# Tuning a minibinder against a Halieaceae response regulator

The target is a response regulator from Halieaceae: MSPPTSASRPVTVILVDDDRDRASLVEARLGEVGFEVLSVIPTAAGLLYQVAQREPDVVIIALDSPDRDVLESLSVTSAHNPRPVVMFSEAGDERFINDAIRAGVTAYQAEDISPARVRVAIDIAMAQFSAFSSLREELDDTRRQLAGRKLVEKAKGLLMAAHGVSEERAFATMRKLAMDKSRSLEETARDVIAILDGAELSGEDT

The starting minibinder is: NGELIMLKFFQYQYKFLIEELRELLQDAQDQAEKKIREGSKKEGIEFVQGLVRLLEGILAYWEQKLAEVTIQIAALQ

The predicted pose of the binder on its target:
Amino acid sequence: MSPPTSASRPVTVILVDDDRDRASLVEARLGEVGFEVLSVIPTAAGLLYQVAQREPDVVIIALDSPDRDVLESLSVTSAHNPRPVVMFSEAGDERFINDAIRAGVTAYQAEDISPARVRVAIDIAMAQFSAFSSLREELDDTRRQLAGRKLVEKAKGLLMAAHGVSEERAFATMRKLAMDKSRSLEETARDVIAILDGAELSGEDT
Amino acid sequence: NGELIMLKFFQYQYKFLIEELRELLQDAQDQAEKKIREGSKKEGIEFVQGLVRLLEGILAYWEQKLAEVTIQIAALQ
Repeated sequence: MSPPTSASRPVTVILVDDDRDRASLVEARLGEVGFEVLSVIPTAAGLLYQVAQREPDVVIIALDSPDRDVLESLSVTSAHNPRPVVMFSEAGDERFINDAIRAGVTAYQAEDISPARVRVAIDIAMAQFSAFSSLREELDDTRRQLAGRKLVEKAKGLLMAAHGVSEERAFATMRKLAMDKSRSLEETARDVIAILDGAELSGEDT
Repeated sequence: NGELIMLKFFQYQYKFLIEELRELLQDAQDQAEKKIREGSKKEGIEFVQGLVRLLEGILAYWEQKLAEVTIQIAALQ
């Protein structure tokens, strides 16, 4: 739930636009609908720095002919400091759209910038970004749980085989090692695997 | 025809997400099957099966969203 209107700050924007006259018009239109433009930059070069310094709520890309360099800059920015990104581009082929999605574009508009379209595009981008970020976190958590369980099971199996102990004893040994070294069970499992399985890769010395 | 392009953008986003969900679901299903084959403890099996059910629900939701946007795209063509 958003704070009351008097406590609400305007949604902040970095605008990337290589046409100075269009950028001025877009900036004015954004102001009309209550956004605050923190910076206007003519290329996506330096976008990572601008996002880190300014911490905008949304990034708008309004370039006439966005290319691979723009998408690379977006990709680097999204990897370090992901933000909702709205792209205004008439490029509509499937390859470019797919590349834009991979680079972190959240919403895509092929037509004129107008107060109504800009606001709607930003609202959509922010909502999609929030929903996908929440889902991404849940998927990452699930992936980590599945991977961690695989490691623990492998480590248990190696301990059982190497020392002739029960599964319960192997697990108890791993828990004790984890506690003694103040490490997670998954980190301990990686150590056990490296010692007992990785030794075969290098271990003709002992 | 900005609306069509915007809807196609969302359609591709949903397709990417669904593919990732399917890969993760397959991994969870494979782990559950392995645990059953190996006679693992019920608690361990039930945990992974819970992850499978969670992922199935999420996947079903996003498959529905993809179907909806696909219908919207067809209506504009």

All structures and outcomes here are computed predictions, and none has been checked by experiment.

## Along the binder's first helix

The first mutant makes two changes in binder helix 1, F10→H and L17→M, and is predicted to perform worse than the starting design. F10 lies against target I124 and Q128, whereas histidine offers only a hydrogen bond to Q128. M17 keeps leucine's contact with target L135 and also reaches F132 and R136, while binder Q13 gains a hydrogen bond to the backbone of target T106. Added contacts evidently do not guarantee a better design, though either change could be responsible. The starting design remains the template, meaning the best design so far, on which each mutant is built.

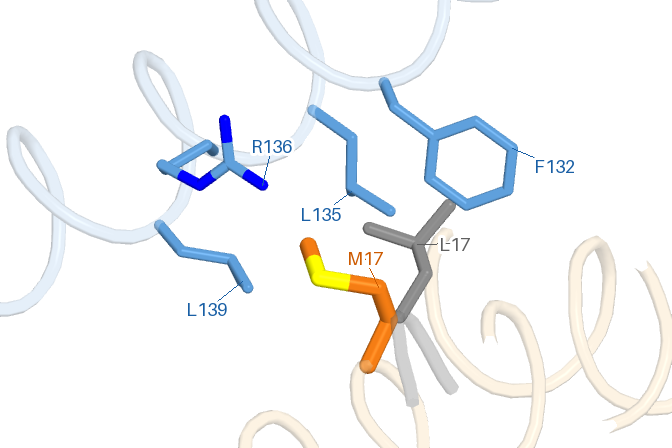
L17→M beside target F132, L135, R136 and L139, with the old side chain in gray, the new one in orange and target residues in blue. Throughout, dashed lines are the polar contacts of just the one model drawn; the discussion ignores those that don't recur across predictions.

With I5→A and Y12→T in place, predicted binding is stronger than for the template. Both side chains shrink: A5 keeps target A110 but lets go of Y108, and T12 keeps target I101 but gives up I97 and a hydrogen bond to E94. Binder M6 now settles against target I124. Less bulk may let this end of the helix seat better, but the two effects cannot be separated. Both changes enter the template.

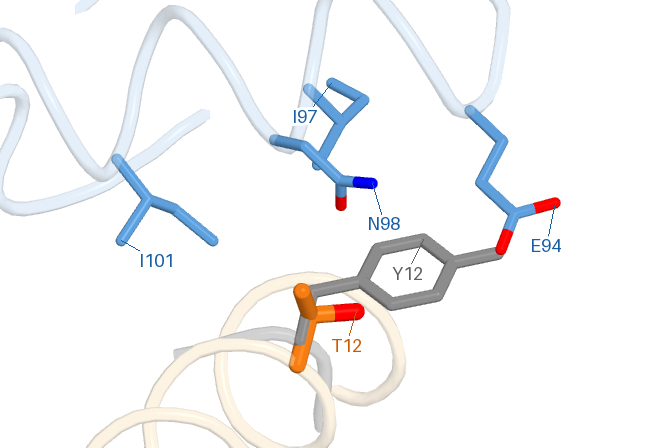
Y12→T near target E94, I97, N98 and I101.

Computationally, the mutant carrying G2→H, L24→E and D27→E binds far less favorably than the template. H2 rests on target E111, which glycine only grazed. Further along, L24 lies across target T142, R143 and L146, and glutamate trades that packing for a salt bridge to R143, while binder E20 loses its own bridge to that arginine. E27 fails to keep the bridge from D27 to target K150. The lost packing and disrupted charge pairs are plausible causes, and none of the changes is kept.

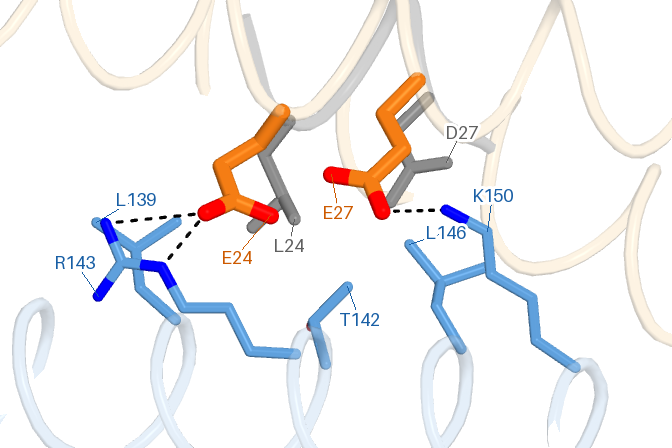
L24→E and D27→E opposite target L139, T142, R143, L146 and K150.

F9→V likely disfavors complex formation and is dropped. The F9 ring spreads over a largely nonpolar patch made of target I97, I101, V105, T106, A107 and Y108, of which valine reaches only I101 and Y108. Binder F16 also slips off target N98, and a new hydrogen bond from binder Q13 to target Q128 does not compensate. Valine seems too small to cover this surface.

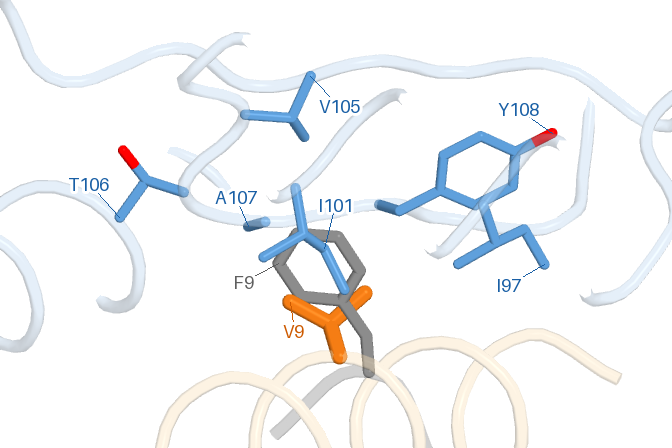
F9→V among target I97, I101 and V105 through Y108.

## The second helix and the patch around target I101

Against the target, the L51→D mutant is predicted to perform far worse than the template. L51 sits in binder helix 2, against target T142 and L146. With aspartate there, the binder has no reliable placement, so there are no new contacts to read. A likely reason is the cost of stripping water from a charged group where a nonpolar one used to fit. Leucine stays.

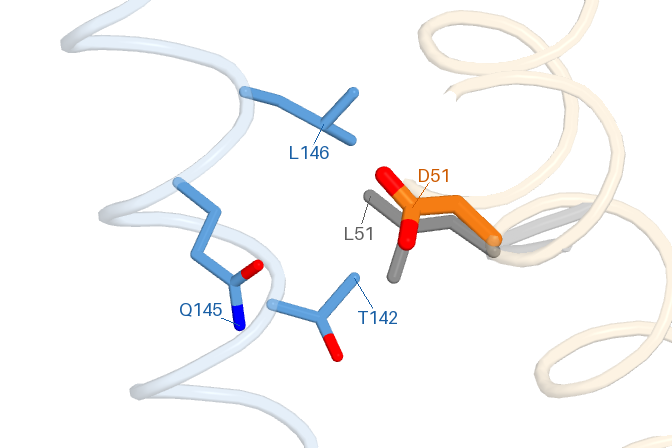
L51→D, laid onto the template's pose, with target T142, Q145 and L146.

With L51→W in place, binding is expected to be far weaker than for the template. Again the packing against target T142 and L146 gives way to an uncertain arrangement of the two proteins. Tryptophan is largely nonpolar but much bulkier than leucine, which suggests that room here is limited. The template is unchanged.

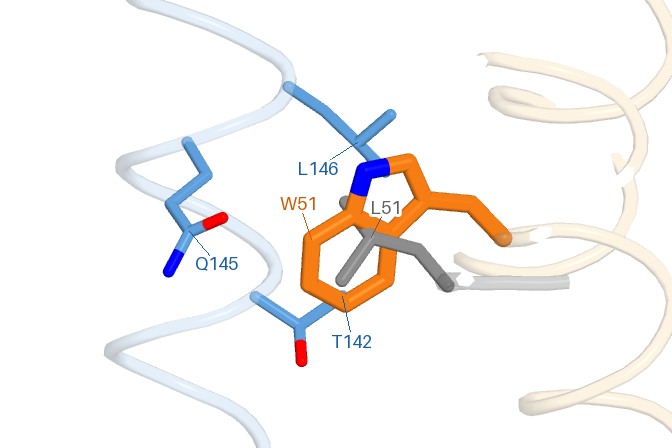
L51→W with target T142, Q145 and L146.

The mutant combining F9→I, L21→V and L54→A is computed to bind less favorably than the template. I9 holds on to target I97, I101, A107 and Y108 but misses V105 and T106. V21, in helix 1, still meets target L139, whereas A54, in helix 2, loses leucine's contact with target E138. Every change removes bulk, so thinner packing is a reasonable guess, without singling out a position. All three are discarded.

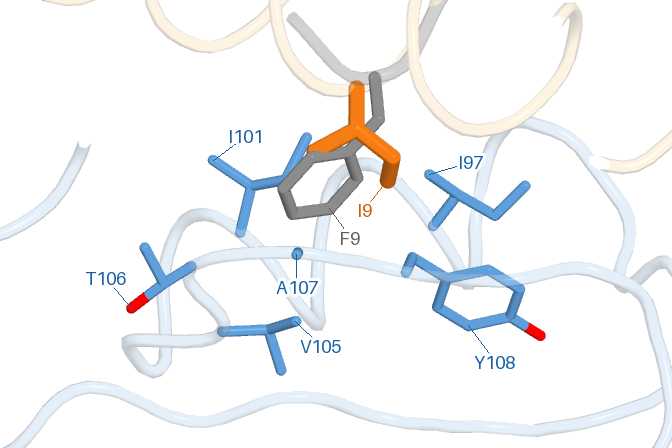
F9→I facing target I97, I101 and V105 through Y108.

F16→M likely leaves complex formation about as it is. In helix 1, F16 covers target N98, I101 and R102, and methionine retains I101 and R102. A flexible nonpolar chain apparently does most of the ring's job here. With nothing gained, the template keeps F16.

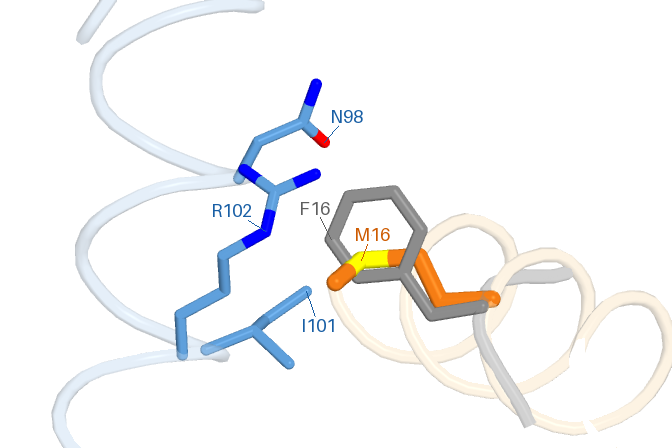
F16→M next to target N98, I101 and R102.

The F9→M mutant is predicted to do worse against the target than the template. Methionine reaches most of the same patch as phenylalanine, missing only target T106, so the contacts alone say little about the drop. The broad, rigid ring probably fits this surface better than a flexible chain can, and F9 is retained. The same swap can thus be neutral at binder position 16 and costly at position 9.

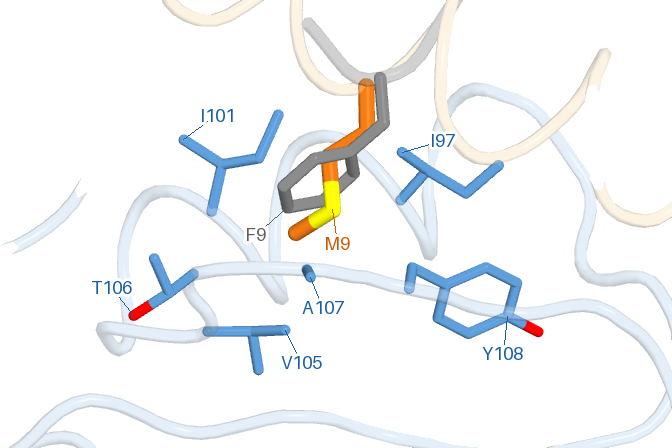
F9→M among target I97, I101 and V105 through Y108.

With N1→Y, F10→H and L51→Y together, modelled binding is far weaker than for the template. N1, at the binder's tip, has no lasting contact, while F10 meets target I124 and Q128 and L51 meets target T142 and L146. The mutant cannot be placed with any certainty. The tryptophan result makes Y51 a suspect, but H10 also appeared in an earlier setback, so the blame stays open. Nothing carries forward.

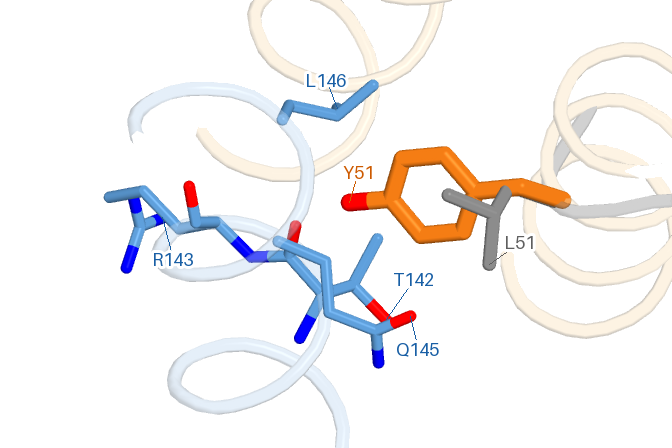
L51→Y, laid onto the template's pose, with target T142, R143, Q145 and L146.

## Charged positions and the face of helix 1

Computationally, the binder carrying L54→K binds more favorably than the template. Leucine leans on target E138, while lysine forms a hydrogen bond to target T142. A long chain with a positive tip plausibly suits a spot beside an acid and a hydroxyl better than a purely nonpolar one does. K54 joins the template.

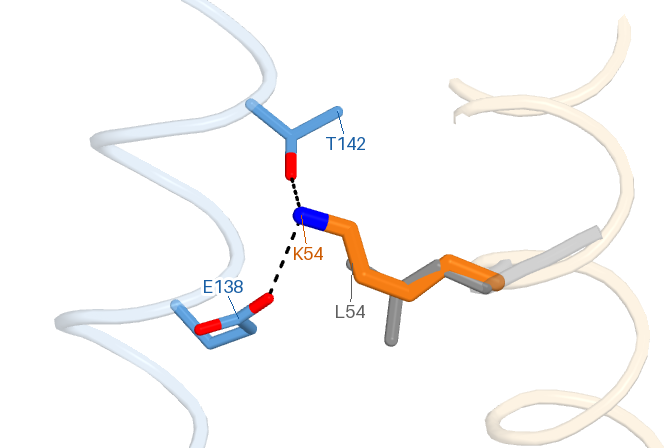
L54→K beside target E138 and T142.

F9→I, this time alone, likely works against complex formation. Isoleucine touches target I97, I101 and Y108 but leaves the stretch from V105 to A107. Binder M6, F10 and F16 also lose target Q109, A107 and N98, respectively, and binder E20 ends up near the like-charged target D140. This spread of effects suggests that F9 helps position the whole helix, and it stays in the template.

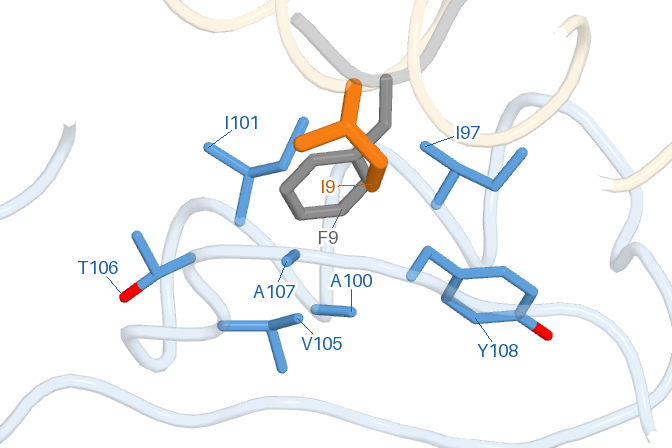
F9→I with target I97, A100, I101 and V105 through Y108.

Against the target, the K35→M mutant is predicted to outperform the template. Near the end of helix 1, K35 makes a salt bridge with target E153 but also sits close to the positive R149. Methionine lies against both without a charge, so relief from repulsion may outweigh the lost bridge. Binder S40 gains a hydrogen bond to target E153, and binder D27 and F47 pick up target L146 and Q145, respectively, although binder M6, L17 and L24 each shed some packing. M35 is carried forward.

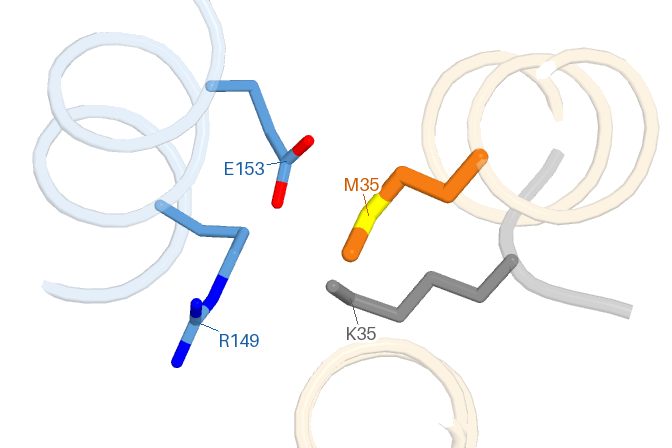
K35→M beside target R149 and E153.

With F10→I, L17→A and E20→D in place, predicted binding is stronger than for the template. All three helix 1 side chains now merely brush the target. Previously F10 met target A107, I124 and Q128, L17 met target L135, and E20 formed salt bridges with target R136 and R143. Elsewhere, binder Q13 gains a hydrogen bond to target Q128 as binder Y14 loses one, binder L21 replaces I58 against target L135, and binder L24 reaches target L139. Smaller side chains may let their neighbors seat better, but the contacts do not clearly explain the gain. The changes enter the template as a set.

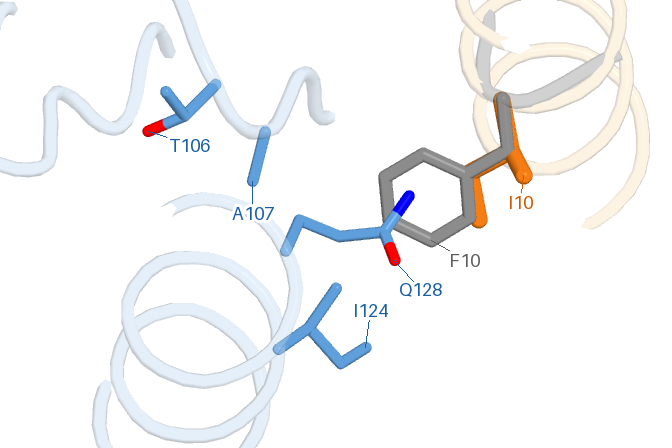
F10→I near target T106, A107, I124 and Q128.

## Around target L139 and the binder's connecting loop

The mutant carrying M6→R and L21→I is computed to bind comparably to the template. M6 rests on target I124, whereas arginine only skims it, along with target Y108 and Q109. I21 preserves leucine's contacts with target L135 and L139, as might be expected of a similar nonpolar side chain. Binder Q13 loses its hydrogen bond to target Q128 with no evident net cost. The template stays as it is.

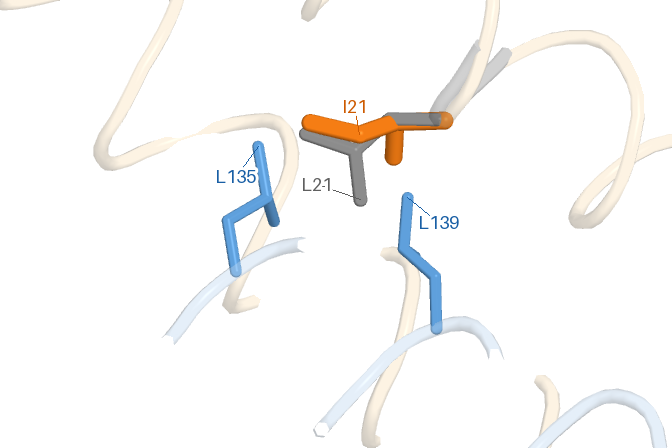
L21→I against target L135 and L139.

K41→H likely makes little difference to complex formation. This loop residue keeps a backbone hydrogen bond to target E167, while its packing moves from target E168 to F171. A backbone interaction need not depend much on the side chain, which may explain the tolerance. K41 is kept.

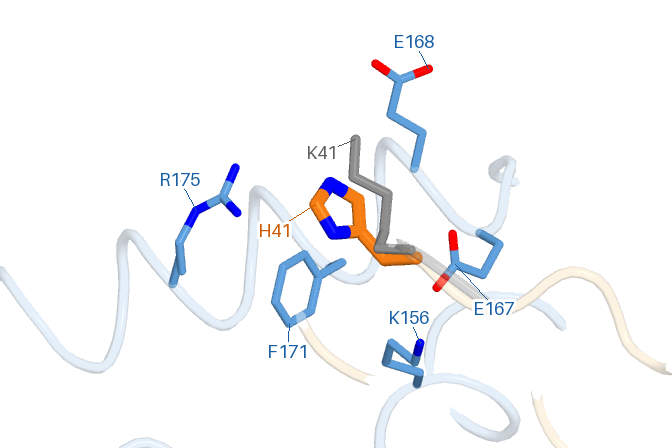
K41→H near target K156, E167, E168, F171 and R175.

The mutant with L21→T and M35→L is predicted to fare worse than the template. The smaller, more polar T21 keeps target L139 but loses L135, and L35 keeps target E153 but loses R149. Also gone are the hydrogen bond from binder S40 to target E153, the contact of binder V48 with target R149, and a salt bridge that binder K54 makes with target E138 in the template. New packing by binder I10 and Y61 does not make up for this. Either change could be at fault, and neither is kept.

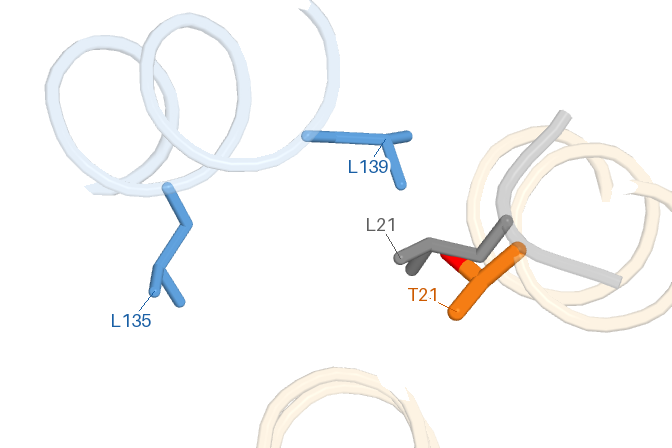
L21→T against target L135 and L139.

With L21→N, G39→K and L51→F in place, binding is expected to be weaker than for the template. The polar N21 leaves target L135 and hardly reaches L139, and K39, in the loop, loses glycine's faint contact with target E167. F51 meets target T142, Q145 and L146 just as leucine does, so a ring can be accommodated there, though whether it costs anything is unclear. Binder D20, I58 and Y61 gain interactions, while Q13, A28 and M35 lose some. Lost nonpolar packing at position 21 is a plausible but untested cause, and the changes are dropped.

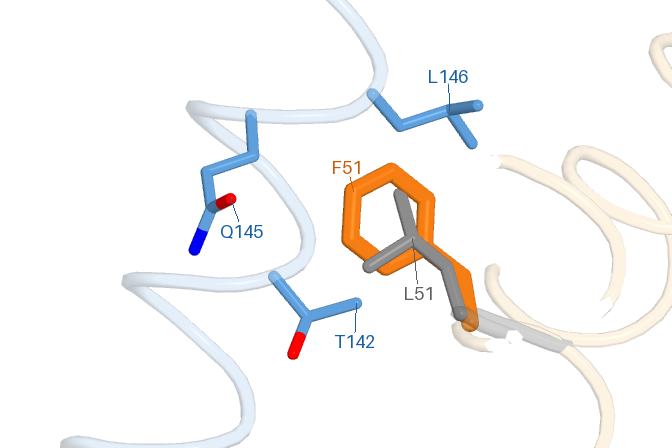
L51→F beside target T142, Q145 and L146.

## The interface as a whole

The best design carries I5→A, F10→I, Y12→T, L17→A, E20→D, K35→M and L54→K. It is predicted to perform far better than the starting design, and its interface is modelled with confidence.

Its sequence is: NGELAMLKFIQTQYKFAIEDLRELLQDAQDQAEKMIREGSKKEGIEFVQGLVRKLEGILAYWEQKLAEVTIQIAALQ

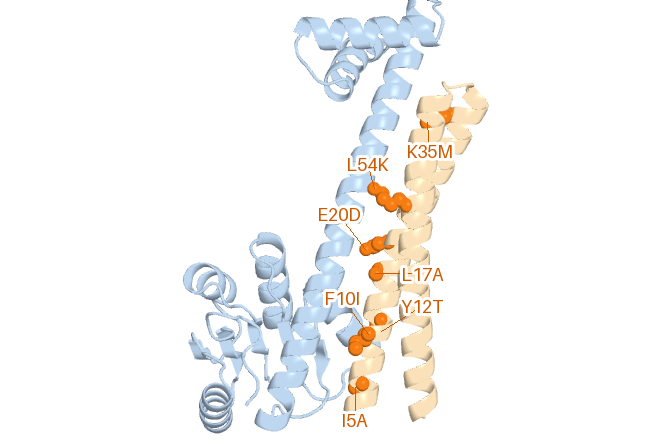
The final complex, with the target in pale blue, the binder in pale orange and the side chains that differ from the start as orange spheres.

The predictions favor phenylalanine at binder position 9, covering the patch from target I97 to Y108, and leucine at position 51, against target T142, Q145 and L146. Between these sites, they appear to favor medium-sized nonpolar side chains at binder positions 21 and 24, along the target helix bearing L135 and L139, although that evidence comes from combined changes. Binder Q13, Y14 and W62 gather around target F132, but their preferences are untested.

At the charged parts of the surface, the predictions favor lysine at binder position 54, beside target E138 and T142, and neutral methionine at position 35, where target R149 and E153 present opposite charges. The best design also retains binder D27 opposite target K150. Smaller residues are favored at binder positions 5 and 12 as a pair and at 10, 17 and 20 as a group, while position 16 tolerates methionine and position 41 histidine.

The predictions argue against replacing the ring at position 9 with valine, isoleucine or methionine, and against aspartate or tryptophan at position 51. Less certainly, they also disfavor tyrosine at 51, histidine at 10, and polar or charged side chains at 21 and 24.